# A nanobody against an EthD family reductase: question and answer

The target is an EthD family reductase from bacteria, and the binder is a nanobody. Both chains are numbered sequentially as shown.

Target sequence: MFKVIGIIKRPLGMDFDAFKTWWLTEHAPKVKQWPGLVKYTINLCTTPDQPFDGVAEVWFETRAAMDAVFDTPQGQYARAGATATASSLVILLSEEHPIVT

Starting nanobody sequence: QVQLVESGGGLAQAGGSLRLSCAASGRTISNYEMAWFRQPPGKEREFVAAGRWSKGLTYYADSVKGRFTISRDNAKNTVYLQMNSLKPEDTAVYYCAAEDFKYSGGTLLVTYWGQGTQVTVSS

Every structure here is computed, and every effect is judged from how a structure prediction model scores the interface; nothing has been measured.

## 1. L108I

L108 sits in the nanobody's CDR3, where its side chain packs against F52 and V90 of the target. The substitution swaps one greasy side chain for another of the same size but a different shape. Does L108I help or harm the predicted binding?

Neither, really: the design is predicted to be on a par with the starting nanobody, which remains the running best. I108 still packs on the target's V90 but loses F52. The likely reason for so small an effect is that the two side chains are so alike in size and greasiness.

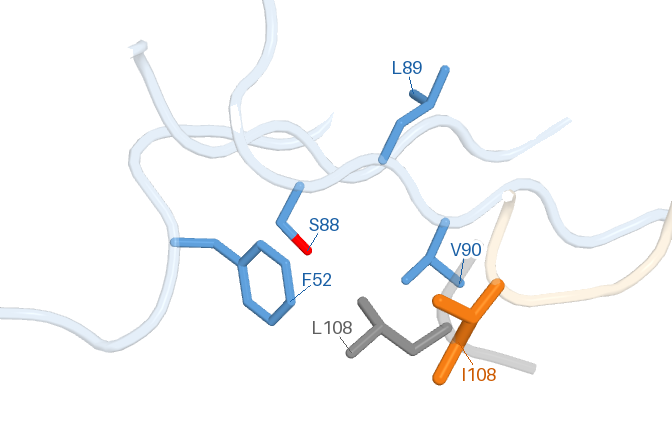
L108I in close-up, with the old side chain in gray, the new one in orange and the target's F52, S88, L89 and V90 in blue. The close-ups each come from a single predicted structure, whose polar contacts are dashed; the text goes by what most predictions agree on, which may be fewer bonds.

## 2. Y103L

Y103, also in CDR3, makes no steady contact with the target in the running best. Y103L replaces its polar-tipped ring with a smaller, purely greasy side chain. A colleague expects this design to bind the target more poorly than the running best. Does the prediction agree?

No, binding is predicted to be comparable, and the starting nanobody stays the running best. L103 does find a new partner, packing on the target's F70, yet this brings no predicted gain. One added greasy contact is probably worth little here.

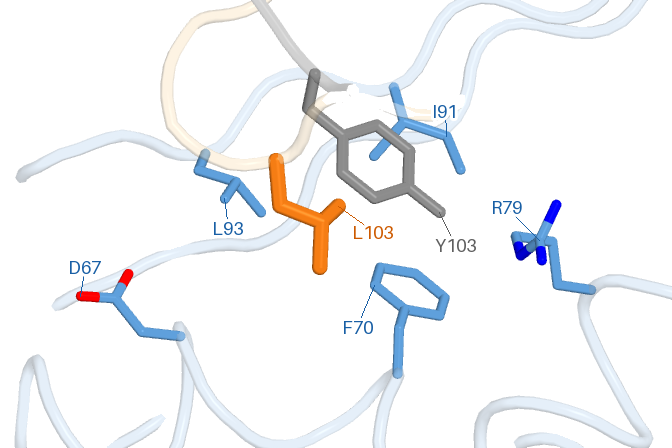
Y103L in close-up, with D67, F70, R79, I91 and L93 of the target.

## 3. E99S

E99 in CDR3 is busy: it forms a salt bridge with the target's R79, and it both hydrogen-bonds to and packs on the target's T83. E99S removes the charge and most of the side chain. How is this expected to change affinity for the target?

It probably leaves it unchanged, so the starting nanobody is still the running best. S99 keeps only a marginal contact with R79, and the neighboring L109 of the binder no longer packs on the target's I91. The binder's E33 also forms a salt bridge with R79 in the starting design, which may be why losing the charge at 99 is tolerated.

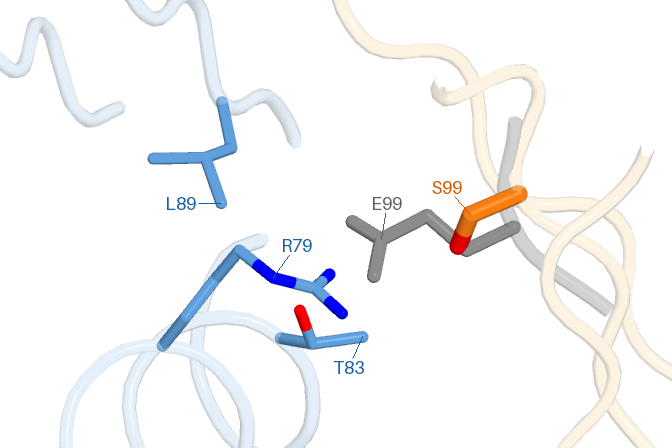
E99S in close-up, with R79, T83 and L89 of the target.

## 4. Y59F + E99I + L109I

Three substitutions arrive together. Y59, in CDR2, packs on the target's P73 and Q76. E99 has the salt bridge and T83 contacts just described. L109, in CDR3, pairs backbone to backbone with the target's L89 and packs on L89 and I91. Is the combined design predicted to be the better binder?

Yes, and by a large margin; all three substitutions are carried forward in a new running best. F59 keeps its contacts and adds packing on the target's D71. I99 gives up the salt bridge but still packs on T83, while I109 keeps everything L109 had. Nearby, the binder's F37 now also packs on A80 and its F47 on Q76. A greasier binder surface may suit this part of the target, but the trial cannot say which substitution deserves the credit.

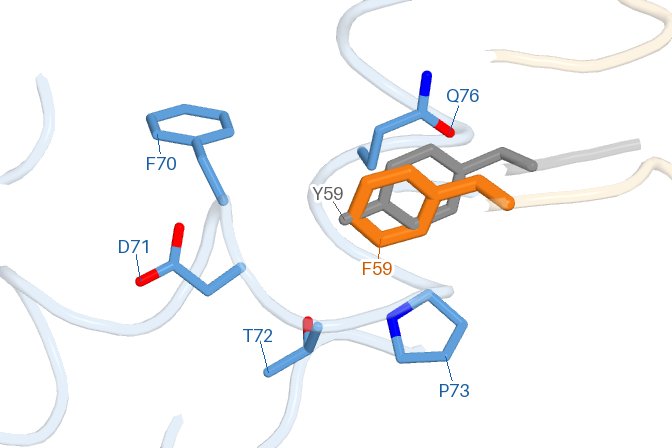
Y59F in close-up, with F70, D71, T72, P73 and Q76 of the target.

## 5. R52H + F59H + T107I

Here are three more at once, now on the improved background. R52, in CDR2, forms a salt bridge with the target's D71 and a side-chain hydrogen bond to the backbone of F70, though it also lies near the like-charged R79. F59 packs on D71, P73 and Q76. T107, in CDR3, pairs backbone to backbone with the target's I91, and its side chain also hydrogen-bonds to that residue's backbone and packs on it. Is the combination predicted to be harmful or helpful?

Harmful, apparently, and severely so; the running best is unchanged. The model no longer places these residues reliably, so there are no new contacts to interpret. Weakening the charge pairing with D71 and losing the greasy ring at 59 are both plausible causes, but the three effects cannot be separated here.

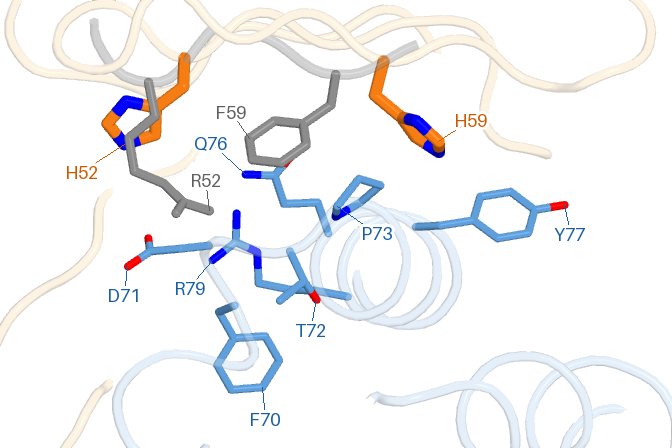
F59H and R52H in close-up, with F70, D71, T72, P73, Q76, Y77 and R79 of the target.

## 6. F59G

This time position 59 changes alone. F59 packs on the target's D71, P73 and Q76, and glycine removes the whole side chain. Does F59G help or harm the predicted binding?

It harms it, by a large margin, and F59 stays in the running best. With glycine in place, the model cannot settle on a trustworthy arrangement at this position. The simplest inference is that the ring's packing is needed and glycine has nothing to offer instead.

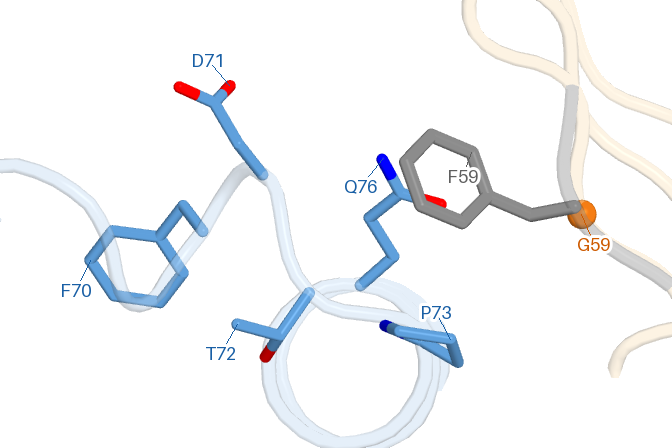
F59G in close-up, with F70, D71, T72, P73 and Q76 of the target.

## 7. F59E

The same residue, with the same three target neighbors, now becomes a negatively charged glutamate. A colleague expects the F59E design to bind more poorly than the running best. Does the prediction agree?

Yes, it is predicted to be far weaker, and the running best stands. Again no dependable placement emerges for the new side chain. Glutamate lacks the greasy ring and would bring a negative charge toward the target's D71, which is also negative, so repulsion probably adds to the loss.

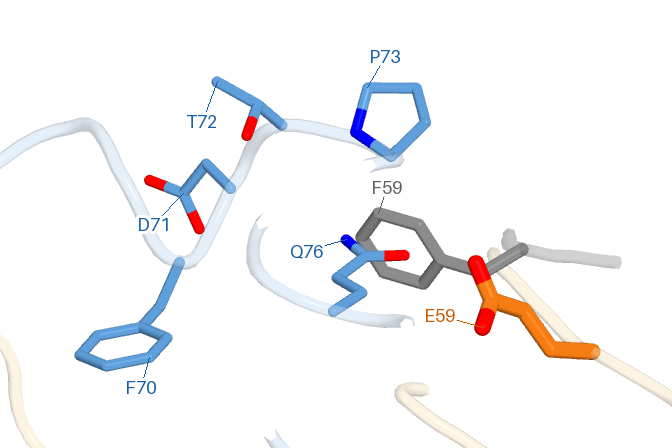
F59E in close-up, with F70, D71, T72, P73 and Q76 of the target.

## 8. F59L

Leucine keeps position 59 greasy but gives up the flat aromatic ring that packs on the target's D71, P73 and Q76. How is F59L expected to change affinity for the target?

It probably lowers it, and by a lot, so F59 is retained. L59 packs on the target's Q76 and Y77, but no longer on D71 or P73. The disturbance spreads: the binder's I109 loses both its backbone hydrogen bond with L89 and its packing there, picking up R79 instead, and F47 lets go of Q76. Greasiness alone seems not to be enough; the aromatic ring appears to matter.

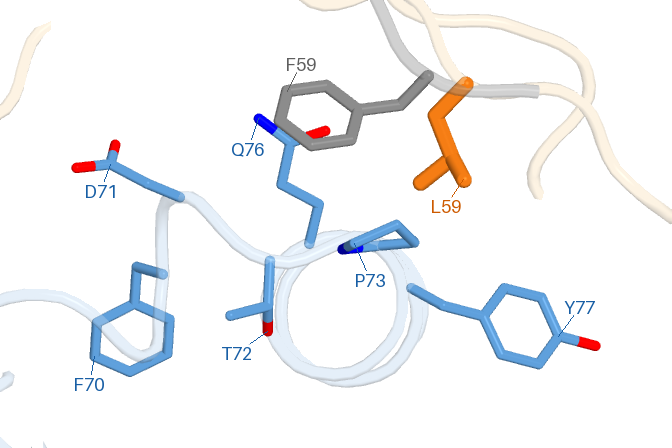
F59L in close-up, with F70, D71, T72, P73, Q76 and Y77 of the target.

## 9. F59Y

Tyrosine keeps the ring of F59, which packs on the target's D71, P73 and Q76, and adds one hydroxyl group. It is also the residue the starting nanobody had here. Is the F59Y design predicted to be the better binder?

No, it is predicted to be far worse, and the running best keeps F59. The model loses its firm placement of this residue. The added polar group is the only chemical change, so it is probably unwelcome here. This also shows that the large gain of the earlier triple substitution depends on F59, without settling what I99 and I109 contribute.

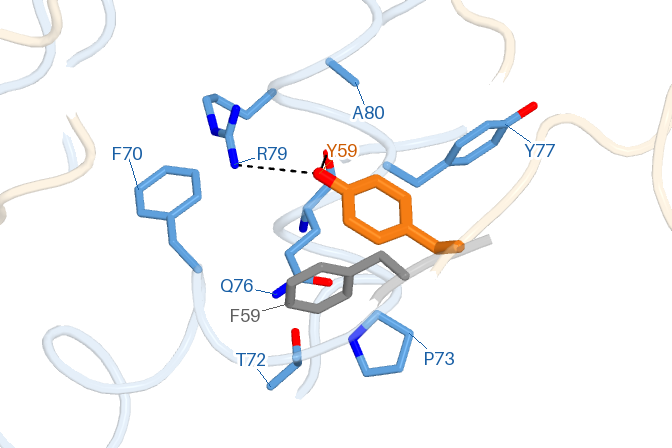
F59Y in close-up, with F70, T72, P73, Q76, Y77, R79 and A80 of the target.

## 10. F59Q

Glutamine is polar but uncharged, and it would take over from the ring that packs on the target's D71, P73 and Q76. Is F59Q predicted to be harmful or helpful?

Harmful, apparently, and again by a wide margin; F59 stays. Q59 makes only fleeting contact with the target's P73, Q76 and Y77. Elsewhere in the binder, F47 loses Q76, T107 loses its backbone pairing with I91, and I109 stops packing on L89. A flexible polar chain is probably a poor substitute for a greasy ring.

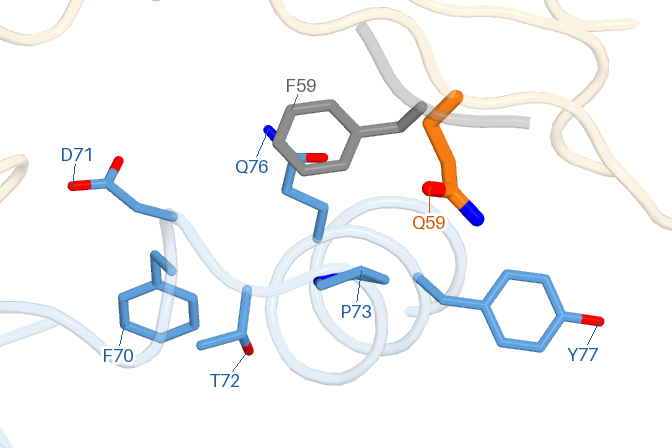
F59Q in close-up, with F70, D71, T72, P73, Q76 and Y77 of the target.

## 11. L57D + F101Y + T107S

L57, in CDR2, packs on the target's D71. F101, in CDR3, packs on R79. T107 pairs with I91 through its backbone, and its side chain both hydrogen-bonds to that residue's backbone and packs on it. All three change together. Does this combination help or harm the predicted binding?

It harms it greatly, and the running best is unchanged. D57 has no lasting contact with the target, Y101 still packs on R79, and S107 keeps only the backbone pairing. The binder's K55 and F59 both stop packing on D71, and F47 loses Q76. Placing a negative charge near D71 is a plausible cause, though the other two substitutions may contribute.

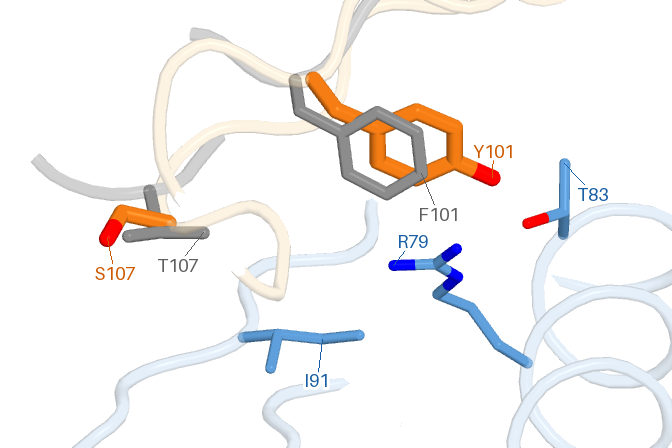
T107S and F101Y in close-up, with R79, T83 and I91 of the target.

## 12. L57D

Now L57D is made alone, replacing the leucine that packs on the target's D71. A colleague expects it to bind more poorly than the running best. Does the prediction agree?

Yes, it is predicted to be far weaker, so L57 stays. No reliable position for D57 emerges. Repulsion between two negative side chains is the likely reason. This substitution is therefore enough by itself to bring a large loss, while F101Y and T107S remain unjudged.

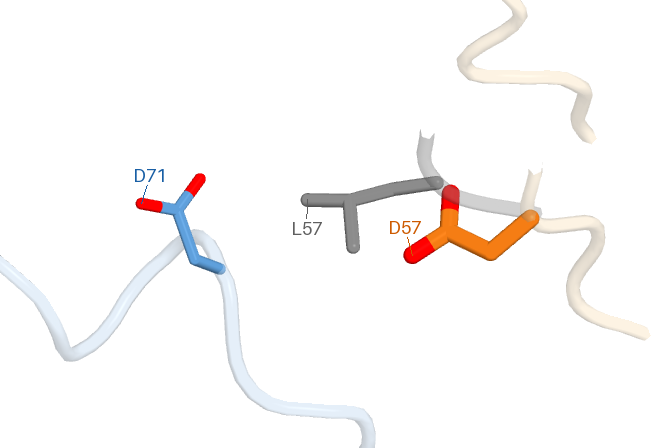
L57D in close-up, with D71 of the target.

## 13. Y103S

Position 103 in CDR3 returns, still without steady contact to the target in the running best. Y103S trades a large aromatic side chain for a small polar one. How is it expected to change affinity for the target?

It probably raises it, and S103 is carried forward in a new running best. Yet S103 touches the target no more than Y103 did, so the contacts do not explain the gain. At most, one may suspect that a small polar residue suits this spot better than a bulky ring.

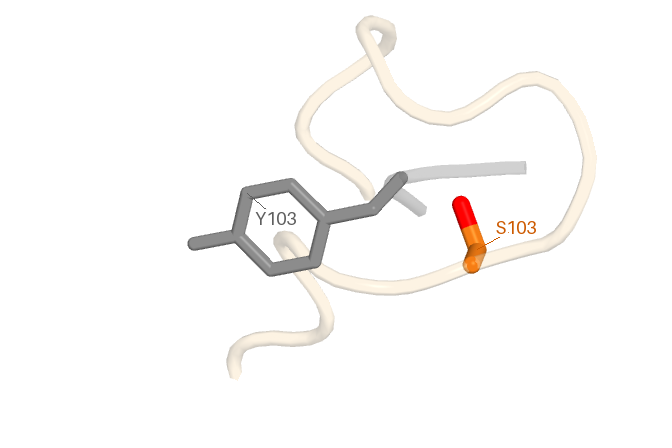
Y103S in close-up, with the old binder laid onto the new pose and no target residue close enough to be drawn.

## 14. L57F

L57 packs on the target's D71, and phenylalanine would keep the position greasy while making it larger and aromatic. Is the L57F design predicted to be the better binder?

No, it is predicted to be far worse, and L57 stays in the running best. The modelled position of F57 is too uncertain to interpret. Since the greasy character is kept, the extra bulk is the likelier problem.

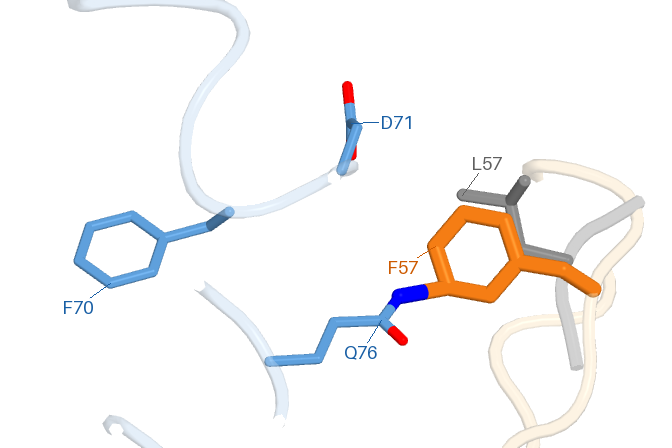
L57F in close-up, with F70, D71 and Q76 of the target.

## 15. I109W

I109 pairs backbone to backbone with the target's L89 and packs on L89 and I91. Tryptophan is far larger. Is I109W predicted to be harmful or helpful?

Harmful, apparently, and by a large margin; I109 is kept. W109 packs on the target's F70, R79 and I91, but the pairing and packing with L89 are gone. Other binder residues also lose ground: I99 leaves T83, F47 leaves Y77 and W113 leaves A84. The large side chain probably gains its own contacts at its neighbors' expense.

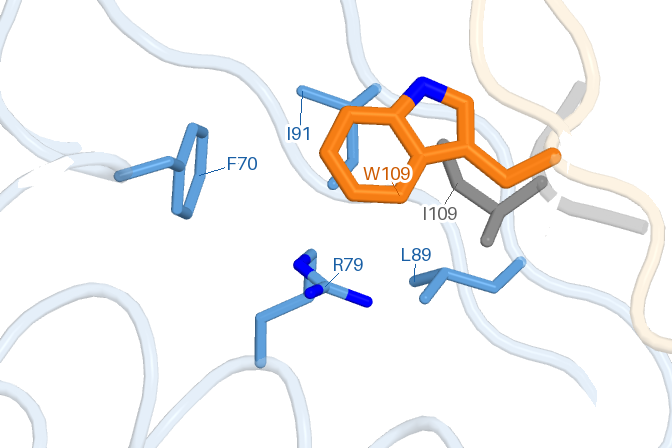
I109W in close-up, with F70, R79, L89 and I91 of the target.

## 16. T107G

In the current running best, T107 holds the target's I91 through backbone pairing alone; its side chain makes no steady contact. Glycine removes that side chain. Does T107G help or harm the predicted binding?

It helps, and G107 is carried forward in a new running best. The backbone pairing with I91 survives, with no new contact to account for the improvement. Perhaps a side chain here simply costs more than it gives.

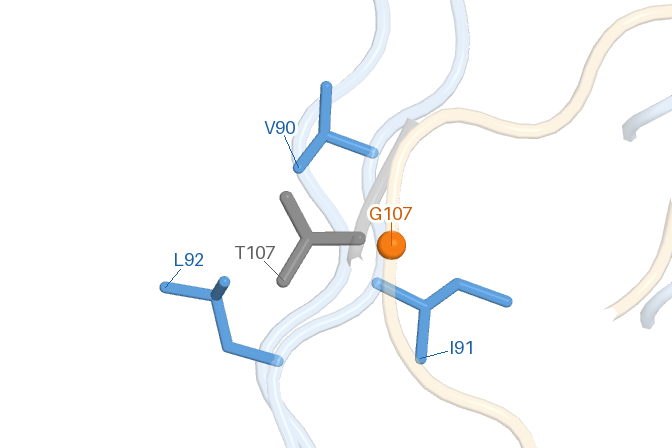
T107G in close-up, with V90, I91 and L92 of the target.

## 17. I109W

The tryptophan substitution is tried again, now beside G107. As before, I109 pairs with the target's L89 and packs on L89 and I91. A colleague expects this design to bind more poorly than the running best. Does the prediction agree?

Yes, it is predicted to be far weaker, and I109 stays. This time W109 keeps the backbone pairing with L89 while packing on F70, R79 and I91, and the binder's F37 gains T83. Still, packing on L89 is lost, as are F47's contact with Y77 and W113's with A84. Tryptophan is probably just too large here, even with glycine nearby.

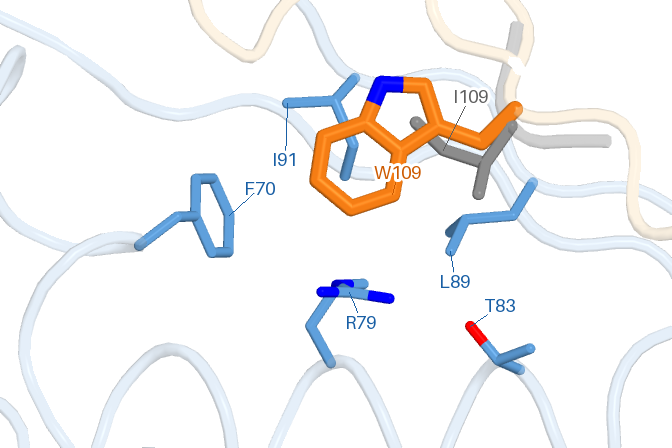
I109W in close-up, with F70, R79, T83, L89 and I91 of the target.

## 18. G107I

G107 contributes its backbone pairing with the target's I91. Isoleucine would add a bulky, greasy side chain at this CDR3 position. How is G107I expected to change affinity for the target?

It probably lowers it, by a large margin, and G107 is kept. The pairing with I91 persists and the binder's F37 even gains packing on T83, so the listed contacts do not explain the loss. Unwelcome bulk is a reasonable guess, in keeping with the gain seen when threonine gave way to glycine.

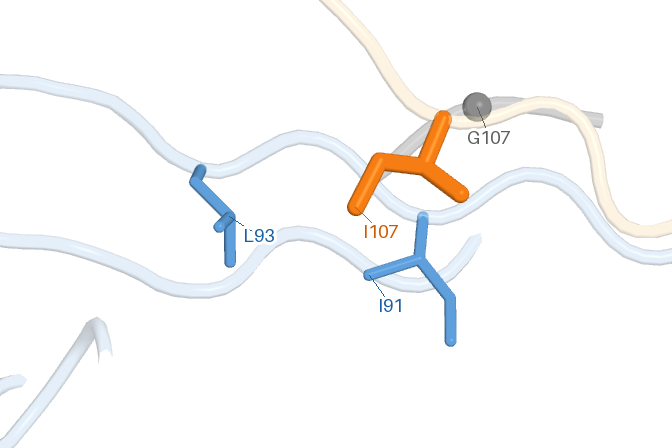
G107I in close-up, with I91 and L93 of the target.

## 19. E33Y

E33, in CDR1, forms a salt bridge with the target's R79 and a hydrogen bond to Q76. Tyrosine offers a ring and a hydroxyl but no negative charge. Is the E33Y design predicted to be the better binder?

No, it is predicted to be far worse, and E33 stays. Y33 makes only slight contact with R79. The binder's F47 loses Q76, and R52 loses its hydrogen bond to the backbone of F70. Losing the charge that pairs with R79 is the likely root of the trouble.

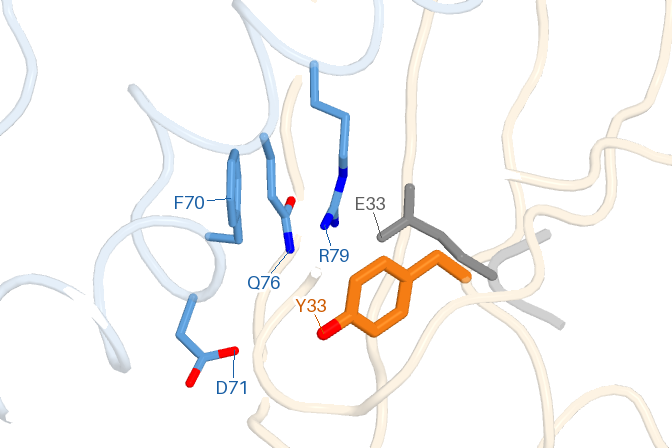
E33Y in close-up, with F70, D71, Q76 and R79 of the target.

## The best design

The overall best is the last running best, which carries Y59F + E99I + L109I + Y103S + T107G. It is predicted to bind far better than the starting nanobody.

Final nanobody sequence: QVQLVESGGGLAQAGGSLRLSCAASGRTISNYEMAWFRQPPGKEREFVAAGRWSKGLTFYADSVKGRFTISRDNAKNTVYLQMNSLKPEDTAVYYCAAIDFKSSGGGLIVTYWGQGTQVTVSS

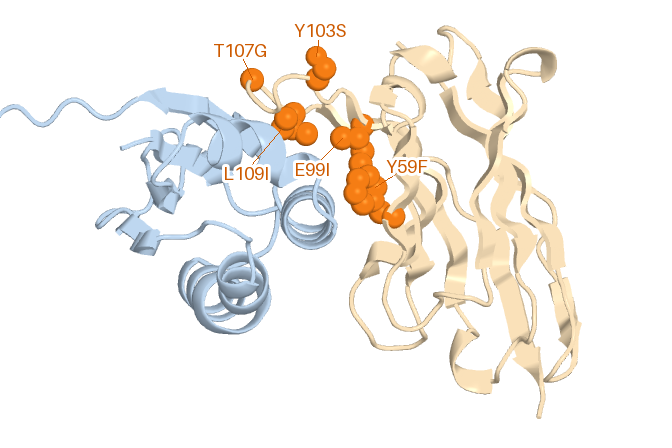
The whole final complex, with the target in pale blue, the binder in pale orange and the side chains that differ from the start as orange spheres.

## What this target wants from a binder

The predictions favor a greasy, closely fitted interface framed by a few well-placed charges. Position 59 is the most demanding: it wants phenylalanine, packed on the target's D71, P73 and Q76. Glycine, leucine, glutamine, glutamate and even tyrosine are all predicted to be much worse, and histidine failed in company with other changes. Position 57 wants leucine beside D71, neither negatively charged nor enlarged to phenylalanine.

In CDR3, position 109 favors a medium-sized greasy side chain that packs on the target's L89 and I91; tryptophan fails twice. Position 107 needs only its backbone to pair with I91, and glycine is favored over threonine or isoleucine. Position 103 favors serine, for reasons the contacts do not show. Position 108 accepts leucine or isoleucine about equally. Position 99 tolerated serine in the starting design, and its isoleucine came in with two other substitutions, so its own value remains unproven.

Charge matters at the edges. E33 should stay negative to pair with the target's R79. R52 and K55 both form salt bridges with D71 and look worth keeping, though neither was tested alone. What to avoid is a negative charge facing D71, polar groups at position 59, and extra bulk at positions 57, 107 and 109, even when a larger side chain finds new contacts of its own.